Interviewer: The target is a sulfurtransferase from Pseudomonadota: MSEKKLMDFVAEARKNVKEIAPADLAEKMENGEDWLVVDVREPYEFEKMHAPNSILVPRGLLEGAADPNTPHRIDALVNAREKPVAVMCATGGRAAMSVQRLQDMGFTNVVNIAGGIKSWEGEDLPVESGAYTGPLP

The starting design is a 69-residue minibinder: MMTRFDRFLLSFLERLLRAARRGRVPRRAGERLFESVRDLIRERYPRRDRRFQLFARELRRFRRAIRRQ

Predicted starting complex, target first:
């Protein structure tokens, strides 16, 4: 049996997750919907460019951050199980796998941001730079 | 701070949006206008400038309105 490759995991995750276009997400937030935006990239990527008001939870730390019963929990994420949650990465692949993991952990309204930060930037949506200063896992 | 041109551009975009919501902007012409104004905004304003953010948002609202006609 052949070993799975990166794109096999991405393809599988994308079949099982909902996506939202960056411009549609921005409109929903502008209309007052209370979305949590979770950036699952690495700190150096976030520092270069990120969506305003997003929280940083690198993919490798996601499960610990999302589990209410760990010392690494991030309250904003743990308490978002019933909130709309949008997951950001560079191009959408890591985020798709992250959405699937959060669904398995009980998040009922979590979506992948189609095309990640690259598509966000391409829509001329607001961006910021600088190190994340919020809670870390 | 907003210059006279910035105030003109904001007023222009607000009028375009109203016209689009009233169905007065043909879709093809609206798409071409969107692209022209987007390029203008990208050229004139730094991406993190509040004016860039304001004008880009109004322009996205315009595009959405012409696509819903």

Where do they meet?

Designer: At an acidic patch. In the binder's third helix, Arg60 forms a salt bridge with target Glu30, Arg63 with target Glu123, and Arg64 with target Asp24 and Glu27. Binder Arg42, in the second helix, and Arg47, in the following loop, both pair with target Asp124. All structures and outcomes here are computed predictions, not measurements.

Interviewer: In the binder, are alanine in place of Arg38, asparagine in place of Arg48 and tryptophan in place of Phe52 harmful or helpful?

Designer: Very harmful, by prediction, leaving no reliable placement on the target. Both arginines only graze it, while Phe52, in the third helix, rests against target Asp124. Tryptophan may crowd that spot, though its effect isn't isolated.

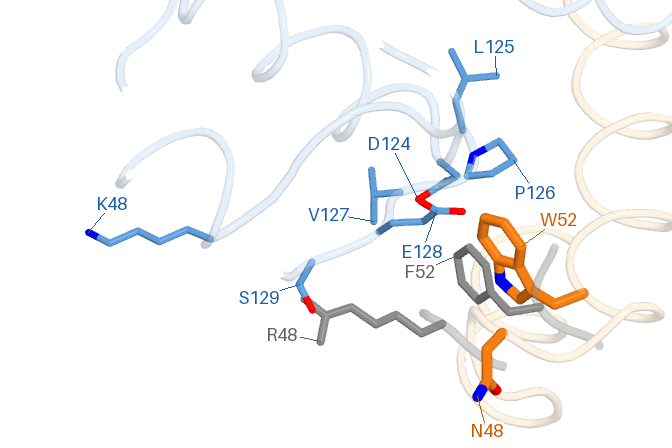
Tryptophan in place of Phe52 and asparagine in place of Arg48, old side chains gray and new orange, with target residues including Asp124 and Val127 blue. The close-ups each come from a single predicted structure, whose polar contacts are dashed; the description keeps to bonds found in a majority of the models.

Interviewer: Are histidine in place of Arg38 and phenylalanine in place of Gln53 predicted to strengthen or weaken binding?

Designer: Predicted to weaken it greatly, with no convincing complex. Gln53, in the third helix, lies against target Pro126, where an aromatic ring might fit poorly.

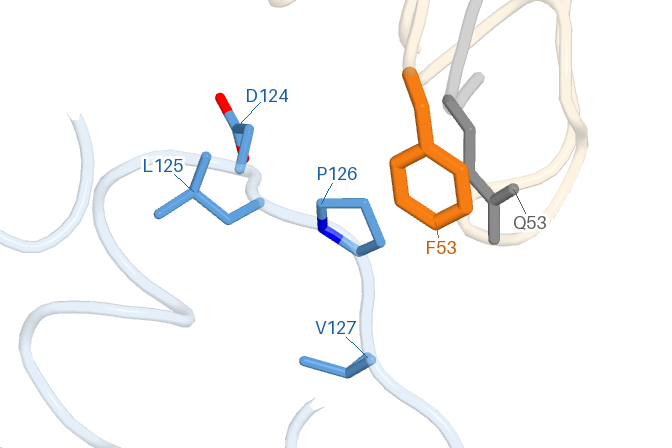
Phenylalanine in place of Gln53, near target Pro126 and Val127.

Interviewer: Take tyrosine in place of both Arg38 and Arg42, lysine in place of Arg47 and tryptophan in place of Gln53. Is affinity gained or lost?

Designer: A large loss is expected, and the docking becomes uncertain. Besides their salt bridges, Arg42 hydrogen-bonds to the target backbone at Gly122, and Arg47 at Glu121 and Leu125. Tyrosine lacks the charge; lysine keeps it but lacks arginine's broad array of hydrogen-bond donors.

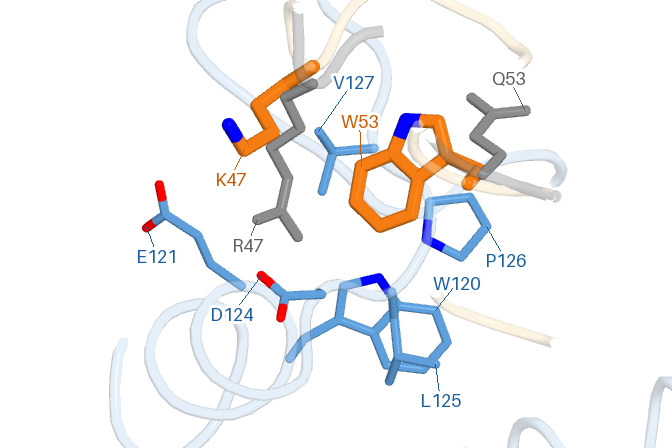
Lysine in place of Arg47 and tryptophan in place of Gln53, overlaid on the earlier pose near target Glu121 and Pro126.

Interviewer: With histidine in place of both Ala56 and Arg64, is binding tightened or loosened?

Designer: Much loosened in the prediction, with no dependable pose. Histidine is shorter than arginine and mostly neutral, so probably cannot bridge target Asp24 and Glu27. Ala56, in the same helix, skims target Asp124 and may have little room to grow.

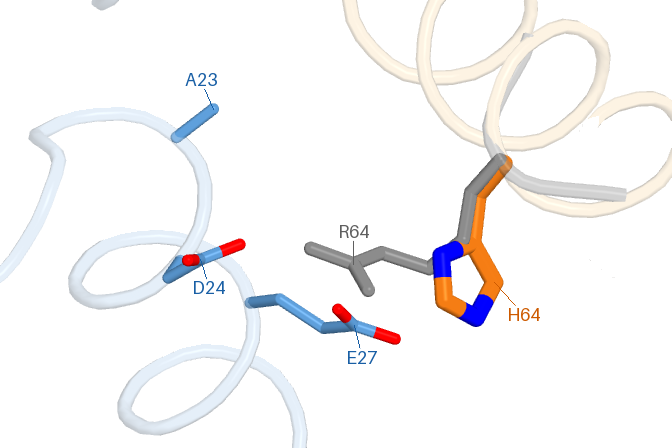
Histidine in place of Arg64, overlaid on the earlier pose near target Asp24 and Glu27.

Interviewer: What happens with glutamate in place of Arg42, tyrosine in place of Phe52, leucine in place of Ala56 and histidine in place of Arg60?

Designer: Predicted binding drops steeply, and no clear arrangement emerges. Glutamate could repel target Asp124. Arg60 also has much to lose: beyond its salt bridge, it hydrogen-bonds to the target's Asp124 backbone and leans on neighbouring Leu125.

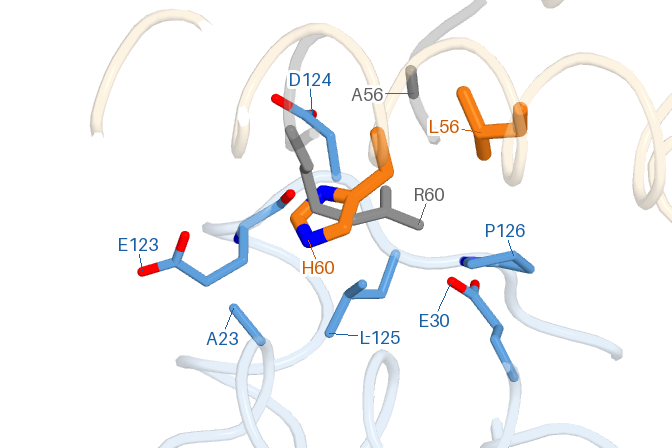
Histidine in place of Arg60 and leucine in place of Ala56, near target Glu30 and Asp124.

Interviewer: Do leucine in place of both Arg47 and Arg60, methionine in place of Phe52 and isoleucine in place of Arg63 help or harm?

Designer: They badly harm the modelled complex, leaving its geometry unresolved. These hydrophobic side chains cannot replace the arginines' salt bridges or hydrogen bonds, which plausibly explains the loss.

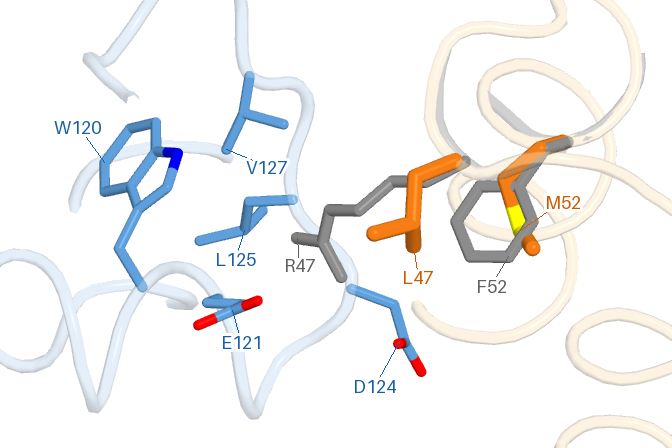
Leucine in place of Arg47 and methionine in place of Phe52, overlaid on the earlier pose near target Glu121 and Asp124.

Interviewer: Do methionine in place of Arg47 and tyrosine in place of both Arg48 and Arg63 strengthen or weaken binding?

Designer: They are predicted to weaken it. Met47 nestles against target Met49, Glu121 and Val127 but loses arginine's polar bonds, and Tyr63 lets go of target Glu123. Tyr48 lies along target Val127 to Ser129 and hydrogen-bonds to the backbone of target Lys48, while binder Gln53 gains a bond to the target's Val127 backbone. Those gains apparently don't compensate.

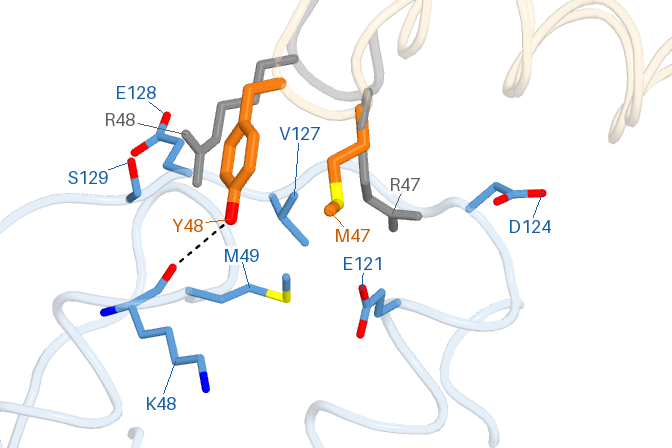
Methionine in place of Arg47 and tyrosine in place of Arg48, near target Lys48, Met49 and Val127.

Interviewer: Does the variant with aspartate in place of Arg38 and isoleucine in place of Arg64 gain or lose affinity?

Designer: It is expected to lose a great deal, and cannot be placed with confidence. Isoleucine cannot pair with target Asp24 and Glu27, and aspartate would bring negative charge near target Asp124. Either could contribute.

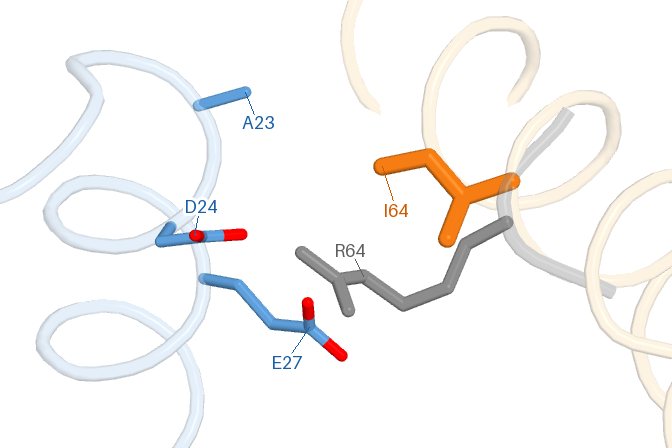
Isoleucine in place of Arg64, near target Asp24 and Glu27.

Interviewer: With alanine in place of Glu31 and serine in place of Asp39, is binding tightened or loosened?

Designer: Tightened, by the look of the prediction, so this variant replaces the starting design as the current lead. Neither second-helix position holds the target before or after, so contacts don't explain it. Removing negative charge might suit the acidic site.

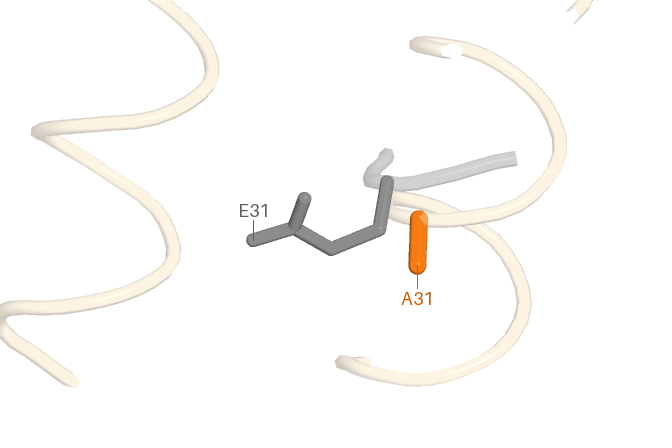
Alanine in place of Glu31, with no target residue close enough to draw.

Interviewer: What happens on adding asparagine in place of Thr3, histidine in place of Arg61 and glutamate in place of Arg67?

Designer: Predicted binding stays about level, and the mutations aren't kept. In the third helix, His61 hydrogen-bonds to target Glu30, which Arg61 only brushes, without evident net benefit. The other positions make no lasting contact.

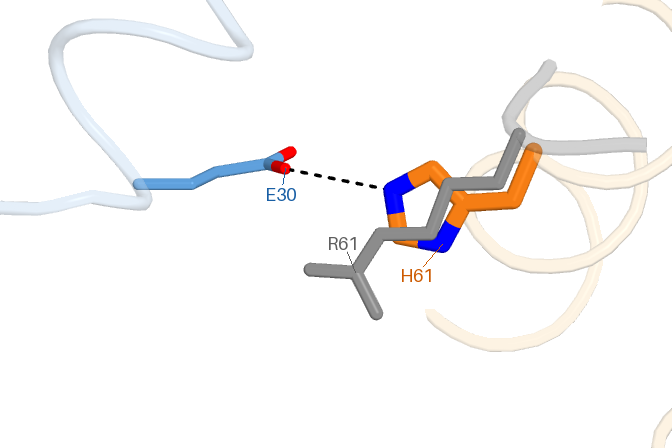
Histidine in place of Arg61, near target Glu30.

Interviewer: Are asparagine in place of Arg48, phenylalanine in place of Arg60 and glutamine in place of Arg64 harmful or helpful?

Designer: Severely harmful, as computed, with no trustworthy pose. In the current lead, Arg60 and Arg64 bridge to target Glu30, Asp24 and Glu27, and Arg60 bonds to the target backbone at Glu123 and Asp124. Neutral replacements probably undo that network.

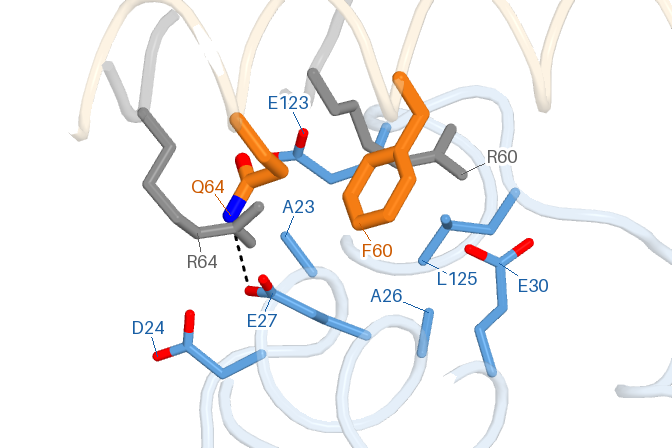
Phenylalanine in place of Arg60 and glutamine in place of Arg64, near target Asp24, Glu27 and Glu30.

Interviewer: Consider histidine in place of Arg47, glutamine in place of Arg48, alanine in place of Arg57 and asparagine in place of Arg64. Stronger or weaker?

Designer: Predicted to be far weaker. His47 keeps the backbone bond to target Leu125 but loses the one to Glu121 and the Asp124 salt bridge. Ala57 gives up arginine's contact with target Glu30, Asn64 disengages, and binder Arg42 and Arg60 lose some backbone bonding. Gln48's new hydrogen bond to target Ser129 seems insufficient.

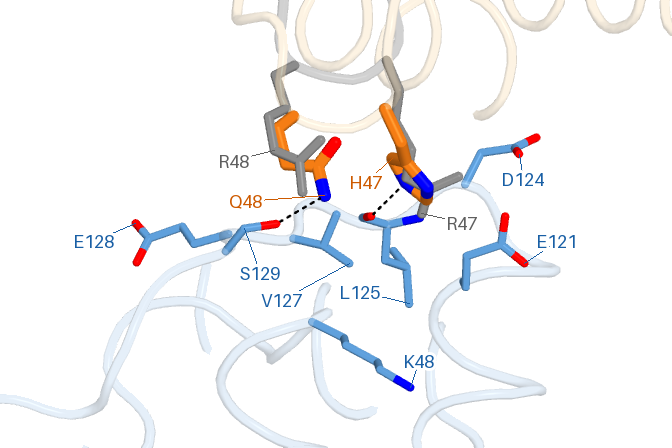
Histidine in place of Arg47 and glutamine in place of Arg48, near target Glu121, Leu125 and Ser129.

Interviewer: Is affinity gained or lost with asparagine in place of Ala56 and threonine in place of Arg60?

Designer: A heavy loss is predicted, leaving the binder's position in doubt. Threonine is neutral and probably too short to link target Glu30 with the backbone around Asp124. Asn56 could add crowding.

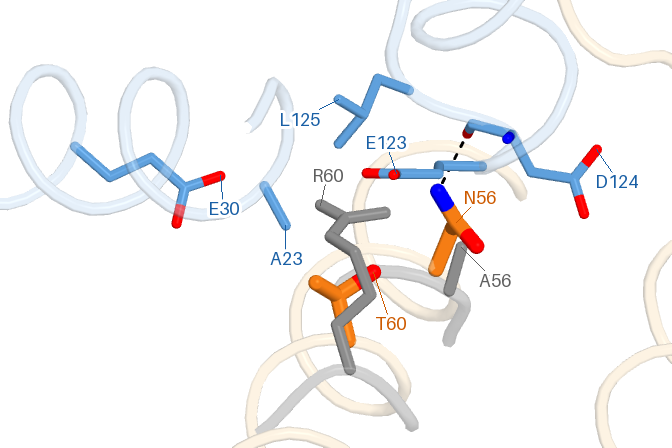
Threonine in place of Arg60 and asparagine in place of Ala56, near target Glu30 and Asp124.

Interviewer: With histidine in place of Phe12, glycine in place of Arg48 and asparagine in place of Gln53, is binding tightened or loosened?

Designer: Tightened, as modelled, and all three join the current lead. His12, in the first helix, has no stable target contact, Gly48 just skims target Val127, and Asn53 still meets target Pro126. Binder Arg42 and Arg47 gain salt bridges to target Glu121, while Arg47 loses its bridge to target Asp124, and Arg42 and Arg60 lose backbone bonds to target Gly122 and Glu123, respectively. Glycine may let the loop resettle, but no mutation can be credited alone.

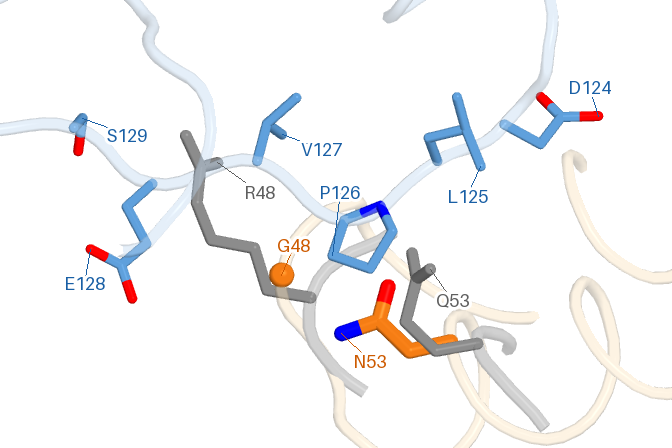
Glycine in place of Arg48 and asparagine in place of Gln53, near target Pro126 and Val127.

Interviewer: What happens with glutamate in place of Arg47, proline in place of Phe52, lysine in place of Arg57 and phenylalanine in place of Arg64?

Designer: Computed binding falls sharply, without a credible complex. Glu47 would face the like charge of target Glu121, proline may distort the third helix, and Phe64 cannot form salt bridges.

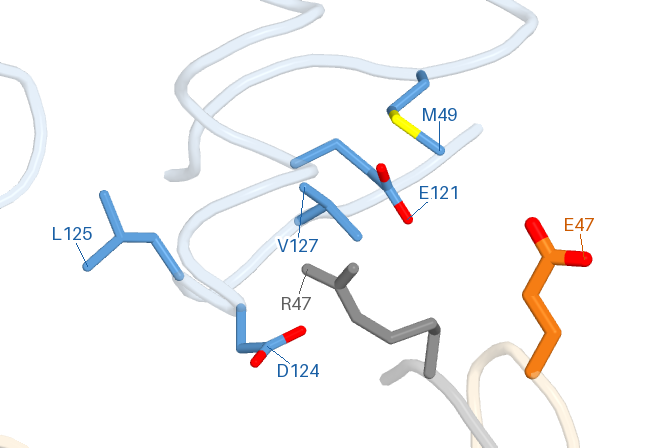
Glutamate in place of Arg47, overlaid on the earlier pose near target Glu121 and Asp124.

Interviewer: Are alanine in place of Phe8, glycine in place of Ala20, isoleucine in place of Leu33 and glutamine in place of Arg38 harmful or helpful?

Designer: Helpful, by prediction, making this the current lead. Only position 38 touches the target. By now Arg38 has a salt bridge to target Asp124 and a backbone bond to Gly122; Gln38 simply hydrogen-bonds to Asp124. Binder Arg42 and Arg60 regain their lost backbone bonds, while the bridges to target Glu121 and Arg47's packing against target Val127 go. That trade may help, as may changes within the first two helices.

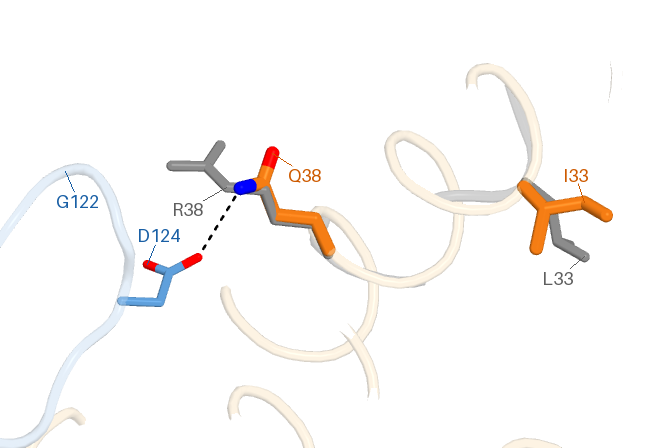
Glutamine in place of Arg38 and isoleucine in place of Leu33, with target Gly122 and Asp124.

Interviewer: Do asparagine in place of Thr3, histidine in place of Arg61 and serine in place of Gln69 strengthen or weaken binding?

Designer: Neither; predicted binding stays about the same, so the current lead stands. His61 again hydrogen-bonds to target Glu30, and binder Arg47 returns to target Val127, with no apparent gain. Positions 3 and 69 remain unengaged.

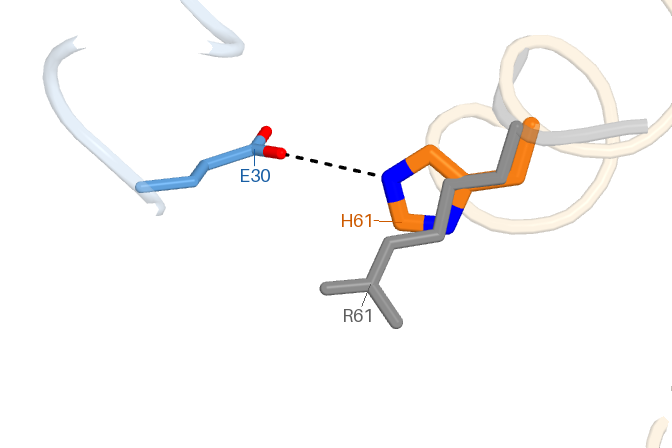
Histidine in place of Arg61, beside target Glu30.

Interviewer: Which design comes out best overall?

Designer: The one carrying Ala8, His12, Gly20, Ala31, Ile33, Gln38, Ser39, Gly48 and Asn53. It is predicted to bind far better than the start, with a confidently modelled interface: MMTRFDRALLSHLERLLRAGRRGRVPRRAGARIFESVQSLIRERYPRGDRRFNLFARELRRFRRAIRRQ

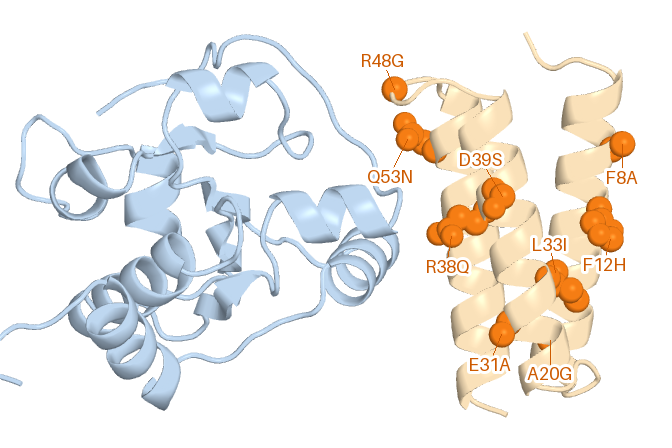
The final complex, target pale blue and binder pale orange, with side chains that differ from the start as orange spheres.

Interviewer: What does this target want from a binder?

Designer: The predictions favor arginines that reach its acidic side chains and backbone oxygens. Binder Arg42, Arg47, Arg60 and Arg63 hold the target stretch from Glu121 to Leu125, while Arg57, Arg60 and Arg64 meet the target helix bearing Asp24, Glu27 and Glu30. Around them, the favored binder has Phe52 and polar Gln38 at target Asp124, compact Asn53 at target Pro126, small residues at 48 and 56, and fewer acids in its second helix.

Because mutations come in groups, individual roles remain inferences. Still, the predictions argue against acids facing the patch, extra bulk at 52, 53 or 56, and replacing those arginines: every variant that changes Arg47, Arg60 or Arg64 fares worse.